The surface covered by this antibody Fv combined two helical stretches with neighboring loops. It belonged to a Hedgehog/Intein (Hint) domain-containing protein from Alphaproteobacteria.

Target sequence: MINSKTAIELQGIAALGGSLEVDGSRYTALELQGIAALLWPNAYLKVHNSASKTAMEMQDIASIKPGQVVFA

Starting Fv: VH: QVQLVQSGAEVKKPGSSVKVSCKASGYTFSDDSIHWVRQAPGQGLEWMGEIIPIFDLPDYNQRFKGRVTITADESTSTAYMELSSLRSEDTAVYYCARVNITTLTAFEIWGQGTLVTVSS VL: DIVMTQTPLSLSVTPGQPASISCRSSQSVLSGGGTNSLHWYLQKPGQSPQLLIYEASRRASGVPDRFSGSGSGTDFTLKISRVEAEDVGVYYCMQLFIRPLTFGQGTKLEIK

Computed backbone of the complex, before any changes:
């Protein structure tokens, strides 16, 4: 689980095809949306500590790349 | 009108390097990755690598590891591909193409191509 | 690496007759969200490749409706319902699912 990188660094990793497991409590919903938007078709974003997000925030993040975001 | 305009044809000797430019006009680099694809005479298309200018992040096809350098200059909206240690089998047309980094749908726009001939 | 295999490698077609080109990937290019990351290009003689079909079945802007794409996962087909003289060139499929990006070998279409 990654918790030492900035949201911009994670966006770069996603844009280059990386799948990510992140501590959701360390990023805003908008930052997580930005990361999800850059996922390649084979990649996934797994958001840990998802209790830090509201149900609406989770819906917004999940809708960016349907089927490619996992909440834990 | 969105276009990618490449530098002109080049003739190079084996062992030298070539640097091909790809200038975007009619838009800015903000949401794009720029890809490089080559085509040897009478042959198919081969992906060489990409750069995402907003992140300054290149990535390369492993086949070309160590010989290809891809860069971008946002101030001039220009990407560059440099291929070193040239051999005769590097004779090809080199294309740049763009894709939107969020949709990742397809190469929508291609440059006109740059013929690089490697001969002694 | 995902290997993209096109068949046939060449076609000779009477004007007005249909044409069909197959592309098979060595791995599925279907995303978790149900999108096939498979695209078709035409390279006319002396020109850069141009996008015809994206995401397996969607026509690019300005592409005539005689071109259609179908398929999912590993098996894809490009169809031309009535071949015209302007359709001459080499057709390539490409996957944008995982790096390195890979193209099929190409299918050369000629007029009989």
């Amino acid at each position: 689980m990654i918790n030492s990188k900035t949201a911009i660094e994670l966006q770069g990793i996603a844009a280059l095809g990386g799948s990510l497991e992140v501590d959701g409590s360390r990023y805003t919903a908008l930052e997580l949306q930005g990361i999800a938007a850059l996922l390649w078709p084979n990649a996934y974003l797994k958001v840990h500590n998802s209790a830090s997000k509201t149900a609406m925030e989770m819906q917004d993040i999940a809708s960016i790349k349907p089927g490619q975001v996992v909440f834990a | 009108q969105v276009q990618l305009v490449q530098s002109g044809a080049e003739v190079k000797k084996p062992g030298s390097s070539v640097k091909v430019s790809c200038k975007a006009s009619g838009y800015t680099f903000s949401d794009d990755s720029i890809h490089w694809v080559r085509q040897a005479p009478g042959q198919g298309l081969e992906w060489m690598g990409e750069i995402i200018p907003i992140f300054d992040l290149p990535d390369y096809n492993q086949r070309f590891k160590g010989r290809v350098t891809i860069t971008a200059d946002e101030s001039t909206s220009t990407a560059y591909m440099e291929l070193s240690s040239l051999r005769s089998e590097d004779t090809a047309v080199y294309y740049c193409a763009r894709v939107n980094i969020t949709t990742l749908t397809a190469f929508e726009i291609w440059g006109q191509g740059t013929l690089v001939t490697v001969s002694s | 690496d995902i290997v993209m295999t096109q068949t046939p490698l060449s076609l000779s077609v009477t004007p007005g007759q249909p044409a069909s080109i197959s592309c098979r990937s060595s791995q599925s290019v279907l995303s978790g969200g149900g999108t096939n990351s498979l695209h078709w290009y035409l390279q006319k003689p002396g020109q850069s490749p141009q996008l015809l079909i994206y995401e397996a079945s969607r026509r690019a802007s300005g592409v005539p409706d005689r071109f259609s794409g179908s398929g999912s996962g590993t098996d894809f087909t490009l169809k031309i319902s009535r071949v015209e003289a302007e359709d001459v060139g080499v057709y390539y499929c490409m996957q944008l699912f995982i790096r390195p990006l890979t193209f099929g070998q190409g299918t050369k279409l000629e007029i009989k």

Binder residues are marked HC (heavy chain) or LC (light chain) and numbered sequentially along each chain; unmarked residues are the target's. At the start, CDR-H2 and CDR-H3 covered the helices around A15, L16 and L38, while CDR-L1 and CDR-L3 met the loops around W40, P41 and P66. All structures and binding outcomes here were computed, not measured.

## LC S37M

The LC S37M mutant was predicted to bind about as well as the starting design. Serine and methionine both rested against P41 from this CDR-L1 position, so the longer side chain found no new partner. The starting design remained the running best.

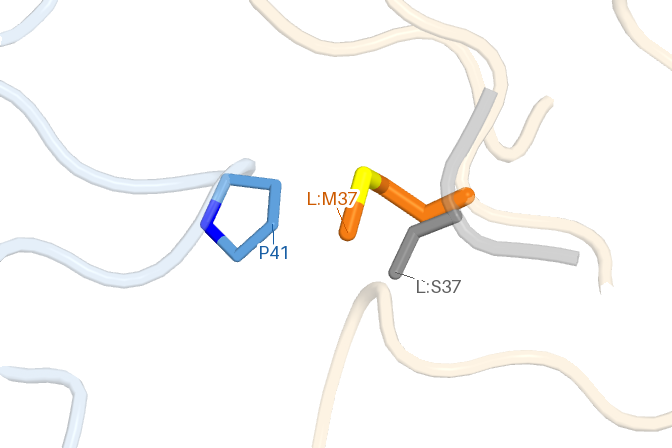
LC S37M beside P41, with the old side chain gray, the new one orange and the target blue. Each close-up shows one of several predicted models, with close polar atoms joined by dashes; the text goes by what most predictions agree on, which may be fewer bonds.

## HC F55L

The model indicated that HC F55L weakened the interface. The CDR-H2 phenylalanine had spanned Q11, G12, A15 and L38, whereas the mutant could not be placed reliably. Leucine is also hydrophobic, but probably lacked the breadth to bridge both helical stretches.

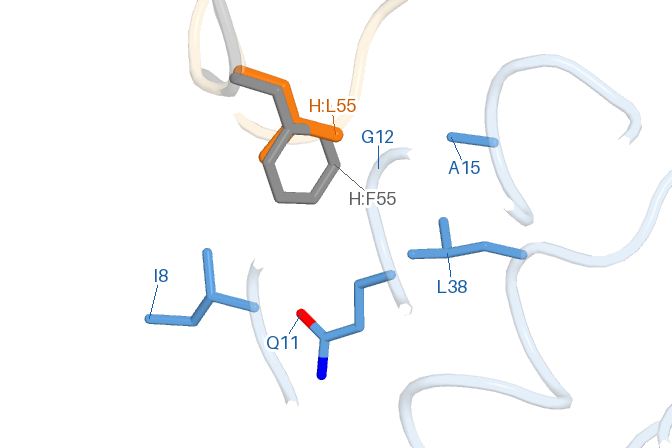
HC F55L, laid onto the earlier pose, with I8, Q11, G12, A15 and L38.

## HC L104Y

With HC L104Y in place, predicted binding fell. Leucine in CDR-H3 had lain against W40, and the mutant gave no dependable structure. Because several LC side chains also surrounded W40, there may have been little room for a larger, rigid ring.

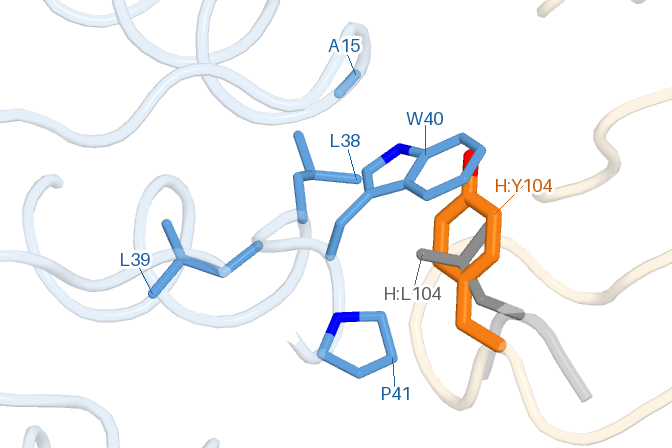
HC L104Y with A15, L38, L39, W40 and P41.

## HC T102Y + LC F97Y

Introduced together, HC T102Y + LC F97Y improved predicted binding. The CDR-H3 tyrosine kept threonine's contact with A37 and its backbone hydrogen bond to K65, and also reached L38. In CDR-L3, LC Y97 covered P41 and N42 as phenylalanine had. The added nonpolar contact offered a plausible explanation, although neither substitution was tested alone. Both entered the running best.

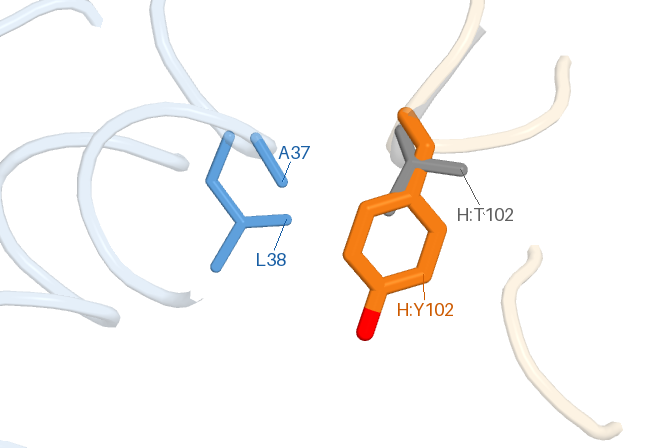
HC T102Y beside A37 and L38.

## HC Y102Q + LC I98H

For HC Y102Q + LC I98H, computed binding deteriorated sharply relative to the running best. The tyrosine had covered A37 and L38, and the CDR-L3 isoleucine had touched N42. No trustworthy pose emerged for the mutant. Both substitutions added polarity, which may have spoiled the packing at either site.

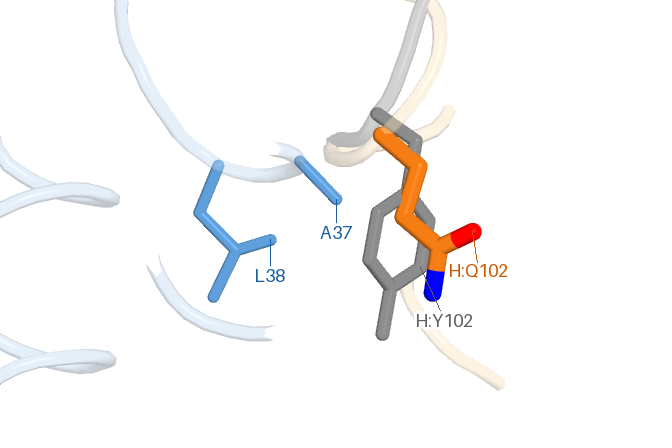
HC Y102Q beside A37 and L38.

## LC R99K

The LC R99K mutant was expected to bind better, and became the running best. Arginine in CDR-L3 had hydrogen-bonded to the backbone of A15 and L16 while leaning on L16 and W40. Lysine, also a long, positively charged donor, kept only the bond to L16 and the packing against W40. These reduced contacts did not explain the gain.

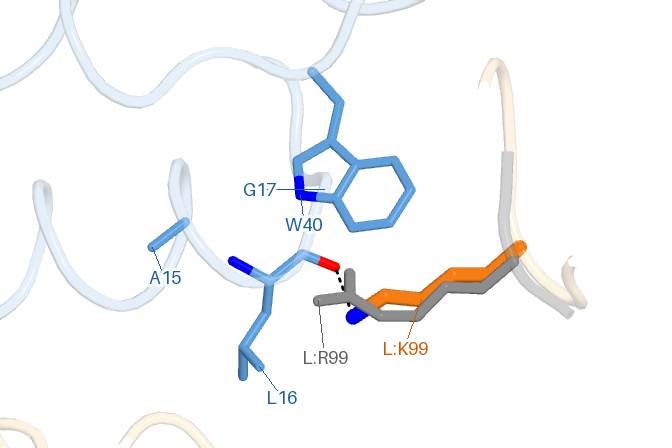
LC R99K with A15, L16, G17 and W40.

## HC Y102T + LC I98T

In the model, HC Y102T + LC I98T weakened the interface. HC T102 held on to A37 and K65 but lost L38, while LC T98 replaced packing against N42 with a hydrogen bond to it. A new hydrogen bond must compete with water, and this one may not have repaid the lost nonpolar contact.

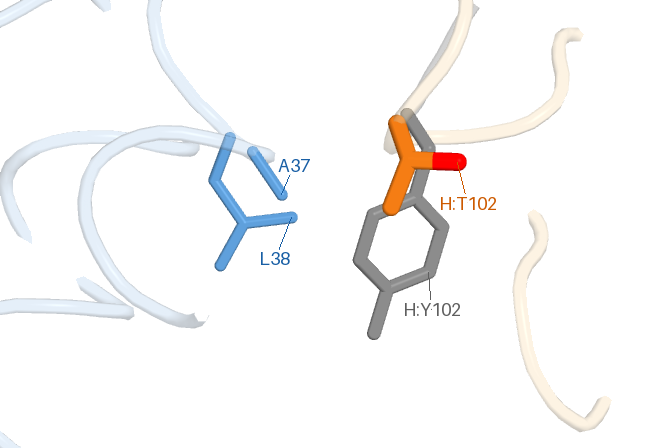
HC Y102T beside A37 and L38.

## LC G32R + LC K99R

With LC G32R + LC K99R, predicted binding dropped. The CDR-L1 glycine had only grazed the target, whereas LC R32 made a backbone-to-backbone hydrogen bond with P41 and lay against Y44 and Q68. LC R99 regained its packing on L16. The added contacts did not account for the decline, but undoing the favorable lysine substitution probably contributed.

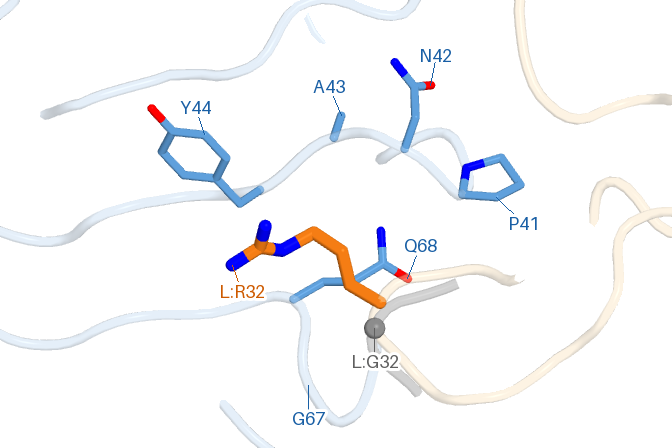
LC G32R with P41, N42, A43, Y44, G67 and Q68.

## HC I52V + LC L101F

The pair HC I52V + LC L101F was a large setback for predicted binding. HC I52 in CDR-H2 had sat against A15 and L16, and LC L101 in CDR-L3 against W40. The mutant's placement was uncertain. The shorter valine may have left a gap, the bulkier phenylalanine may have crowded W40, or both.

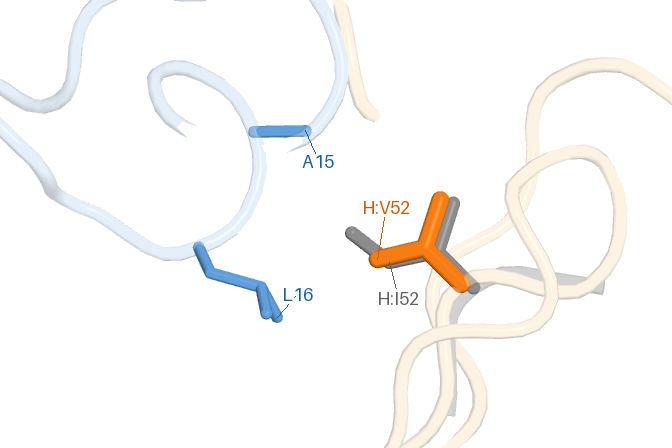
HC I52V beside A15 and L16.

## HC Y102L

For HC Y102L, modelled binding was poorer than in the running best. Leucine only brushed A37, L38 and K65, losing both the packing and the backbone hydrogen bond. This single substitution suggested that hydrophobicity was insufficient here without tyrosine's reach or flat shape.

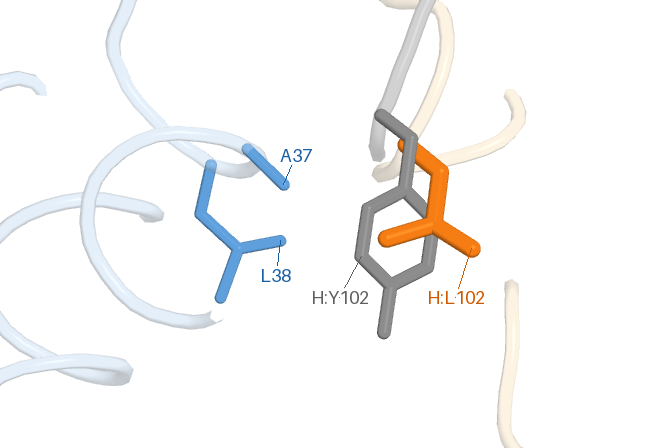
HC Y102L beside A37 and L38.

## HC F55S + LC G32Y

The HC F55S + LC G32Y mutant was predicted to bind less well. Serine made no lasting contact where phenylalanine had bridged the helices, while LC Y32 gained packing against G67 and Q68. As with HC F55L, removal of the ring was a likely cost, though the pairing obscured each substitution's share.

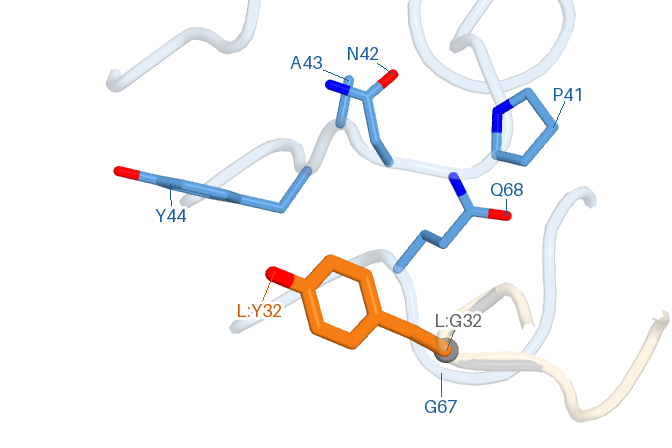
LC G32Y with P41, N42, A43, Y44, G67 and Q68.

## HC Y102I

According to the model, HC Y102I weakened the interface. Like leucine, isoleucine scarcely reached A37, L38 and K65, and the hydrogen bond disappeared. Although that bond involved backbone, the side chain apparently influenced whether the loop sat close enough to form it.

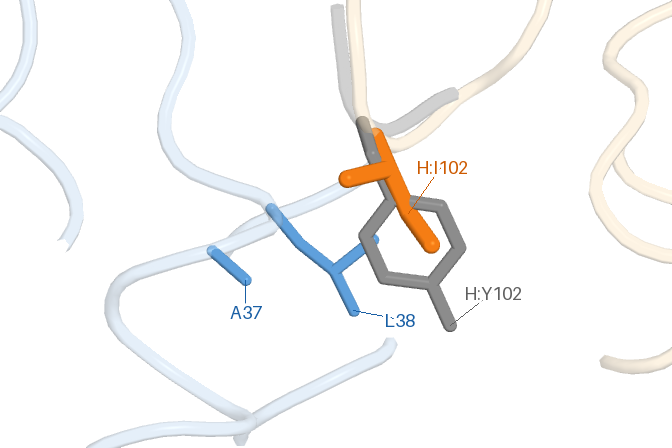
HC Y102I beside A37 and L38.

## HC L57Q + LC S31M

With HC L57Q + LC S31M in place, computed binding fell steeply, and no reliable pose was found. The CDR-H2 leucine had covered G12 and L16, and the CDR-L1 serine had adjoined P41. A polar amide on a nonpolar patch, or extra bulk beside the proline, could have been responsible.

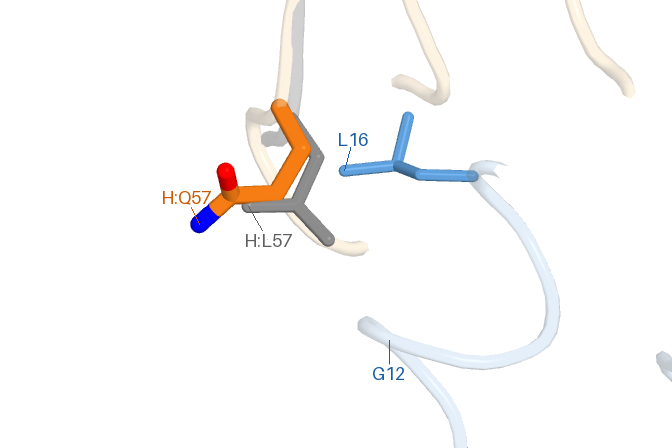
HC L57Q beside G12 and L16.

## HC Y102F + LC G33D

Introducing HC Y102F + LC G33D set predicted binding back. Phenylalanine still covered A37 and L38 but lacked the bond to K65. In CDR-L1, aspartate touched P66 without glycine's backbone-to-backbone hydrogen bond, and LC S37 lost contact with P41. Glycine may have allowed a loop shape that aspartate resisted, although the missing tyrosine hydroxyl could also have mattered.

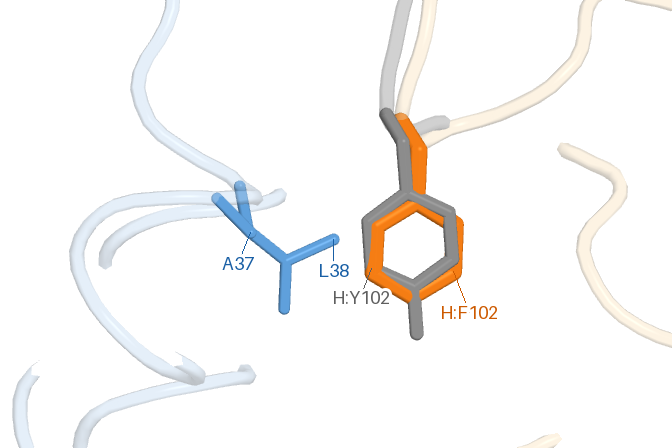
HC Y102F beside A37 and L38.

## HC P58A + LC G32P

For HC P58A + LC G32P, predicted binding improved, and both were carried into the running best. LC P32 settled against G67 and Q68, which glycine had only skimmed. In CDR-H2, HC P58 had hardly touched L16, and alanine made no steady contact. Elsewhere, HC F55 gained I8 while LC S37 lost P41. The new proline may have stiffened CDR-L1, and removing the old one may have let CDR-H2 adjust, but their effects were not separated.

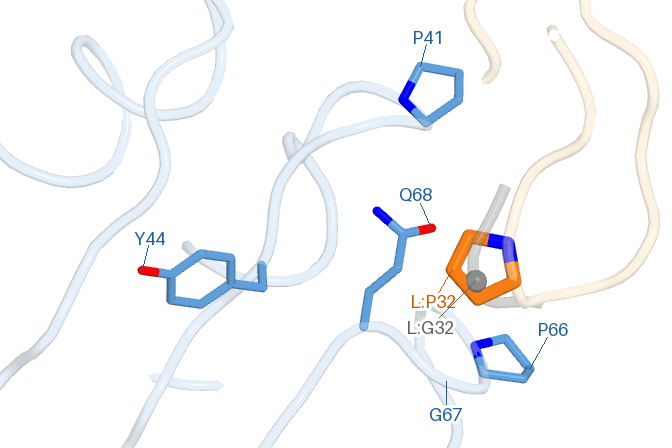
LC G32P with P41, Y44, P66, G67 and Q68.

## HC Y102H + LC S31R

The HC Y102H + LC S31R mutant was expected to bind far less well, and could not be positioned with confidence. Histidine offered A37 and L38 a smaller, more polar ring than tyrosine, while arginine brought bulk and charge where serine had met P41. Either might have disturbed the fit.

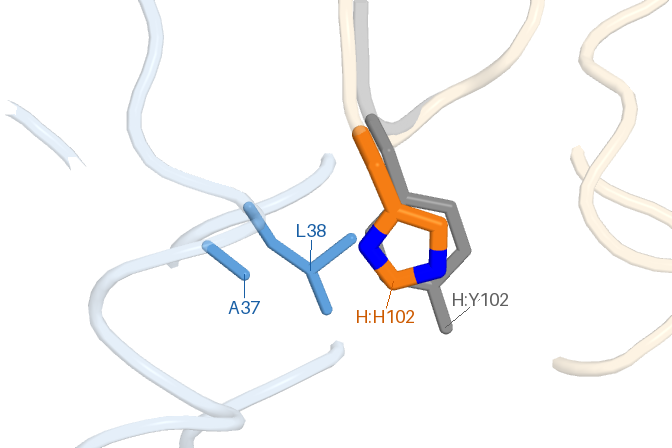
HC Y102H beside A37 and L38.

## LC S31Y + LC Y97K

The model gave LC S31Y + LC Y97K a weaker interface. LC Y31 kept P41 and added N42, but LC K97 lost the ring's packing on both and only grazed W40 and N42. LC P32 shifted from G67 and Q68 to N42, HC E50 met L16, and HC Y102 lost its bond to K65. Changes across both chains suggested that the Fv had settled less favorably.

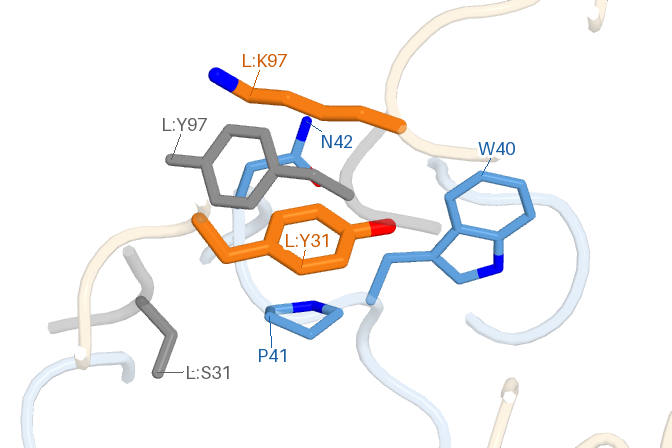
LC S31Y + LC Y97K with W40, P41 and N42.

## The overall best and the target's preferences

The best design carried HC P58A + HC T102Y + LC G32P + LC F97Y + LC R99K. It was predicted to bind far better than the start, with moderate confidence in its modelled interface.

Final Fv: VH: QVQLVQSGAEVKKPGSSVKVSCKASGYTFSDDSIHWVRQAPGQGLEWMGEIIPIFDLADYNQRFKGRVTITADESTSTAYMELSSLRSEDTAVYYCARVNIYTLTAFEIWGQGTLVTVSS VL: DIVMTQTPLSLSVTPGQPASISCRSSQSVLSPGGTNSLHWYLQKPGQSPQLLIYEASRRASGVPDRFSGSGSGTDFTLKISRVEAEDVGVYYCMQLYIKPLTFGQGTKLEIK

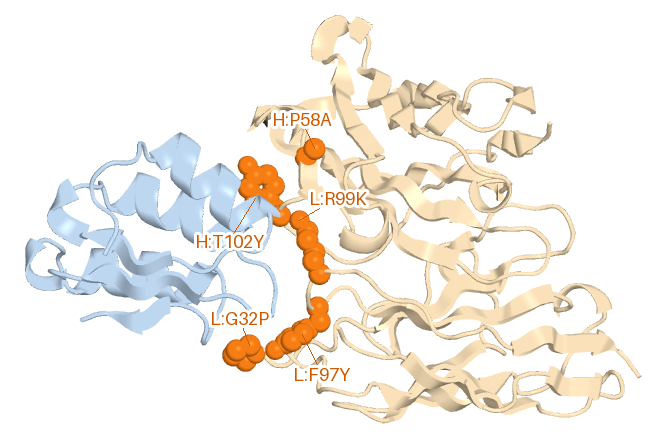
The whole final complex, with the target pale blue, the binder pale orange and side chains that differ from the start as orange spheres.

On the target's helices, the predictions favored broad, largely nonpolar coverage: phenylalanine at HC 55 reaching from I8 to L38, and tyrosine at HC 102 over A37 and L38, with its backbone hydrogen bond to K65. Aliphatic side chains at HC 52, HC 57 and HC 101 completed this patch. Around W40, the preferred design kept leucines at HC 104, LC 96 and LC 101, and used lysine rather than arginine at LC 99 to bond with the L16 backbone.

Along the loops, the favored combination placed serine at LC 31 and tyrosine at LC 97 against P41, isoleucine at LC 98 against N42, proline at LC 32 against G67 and Q68, and glycine at LC 33 beside P66. These preferences, like alanine at HC 58, rested on paired substitutions and were less certain.

The predictions argued most directly against aliphatic replacements for the rings at HC 55 and HC 102, and against tyrosine at HC 104. More tentatively, they discouraged small or strongly polar side chains over the helices and bulky ones at LC 31.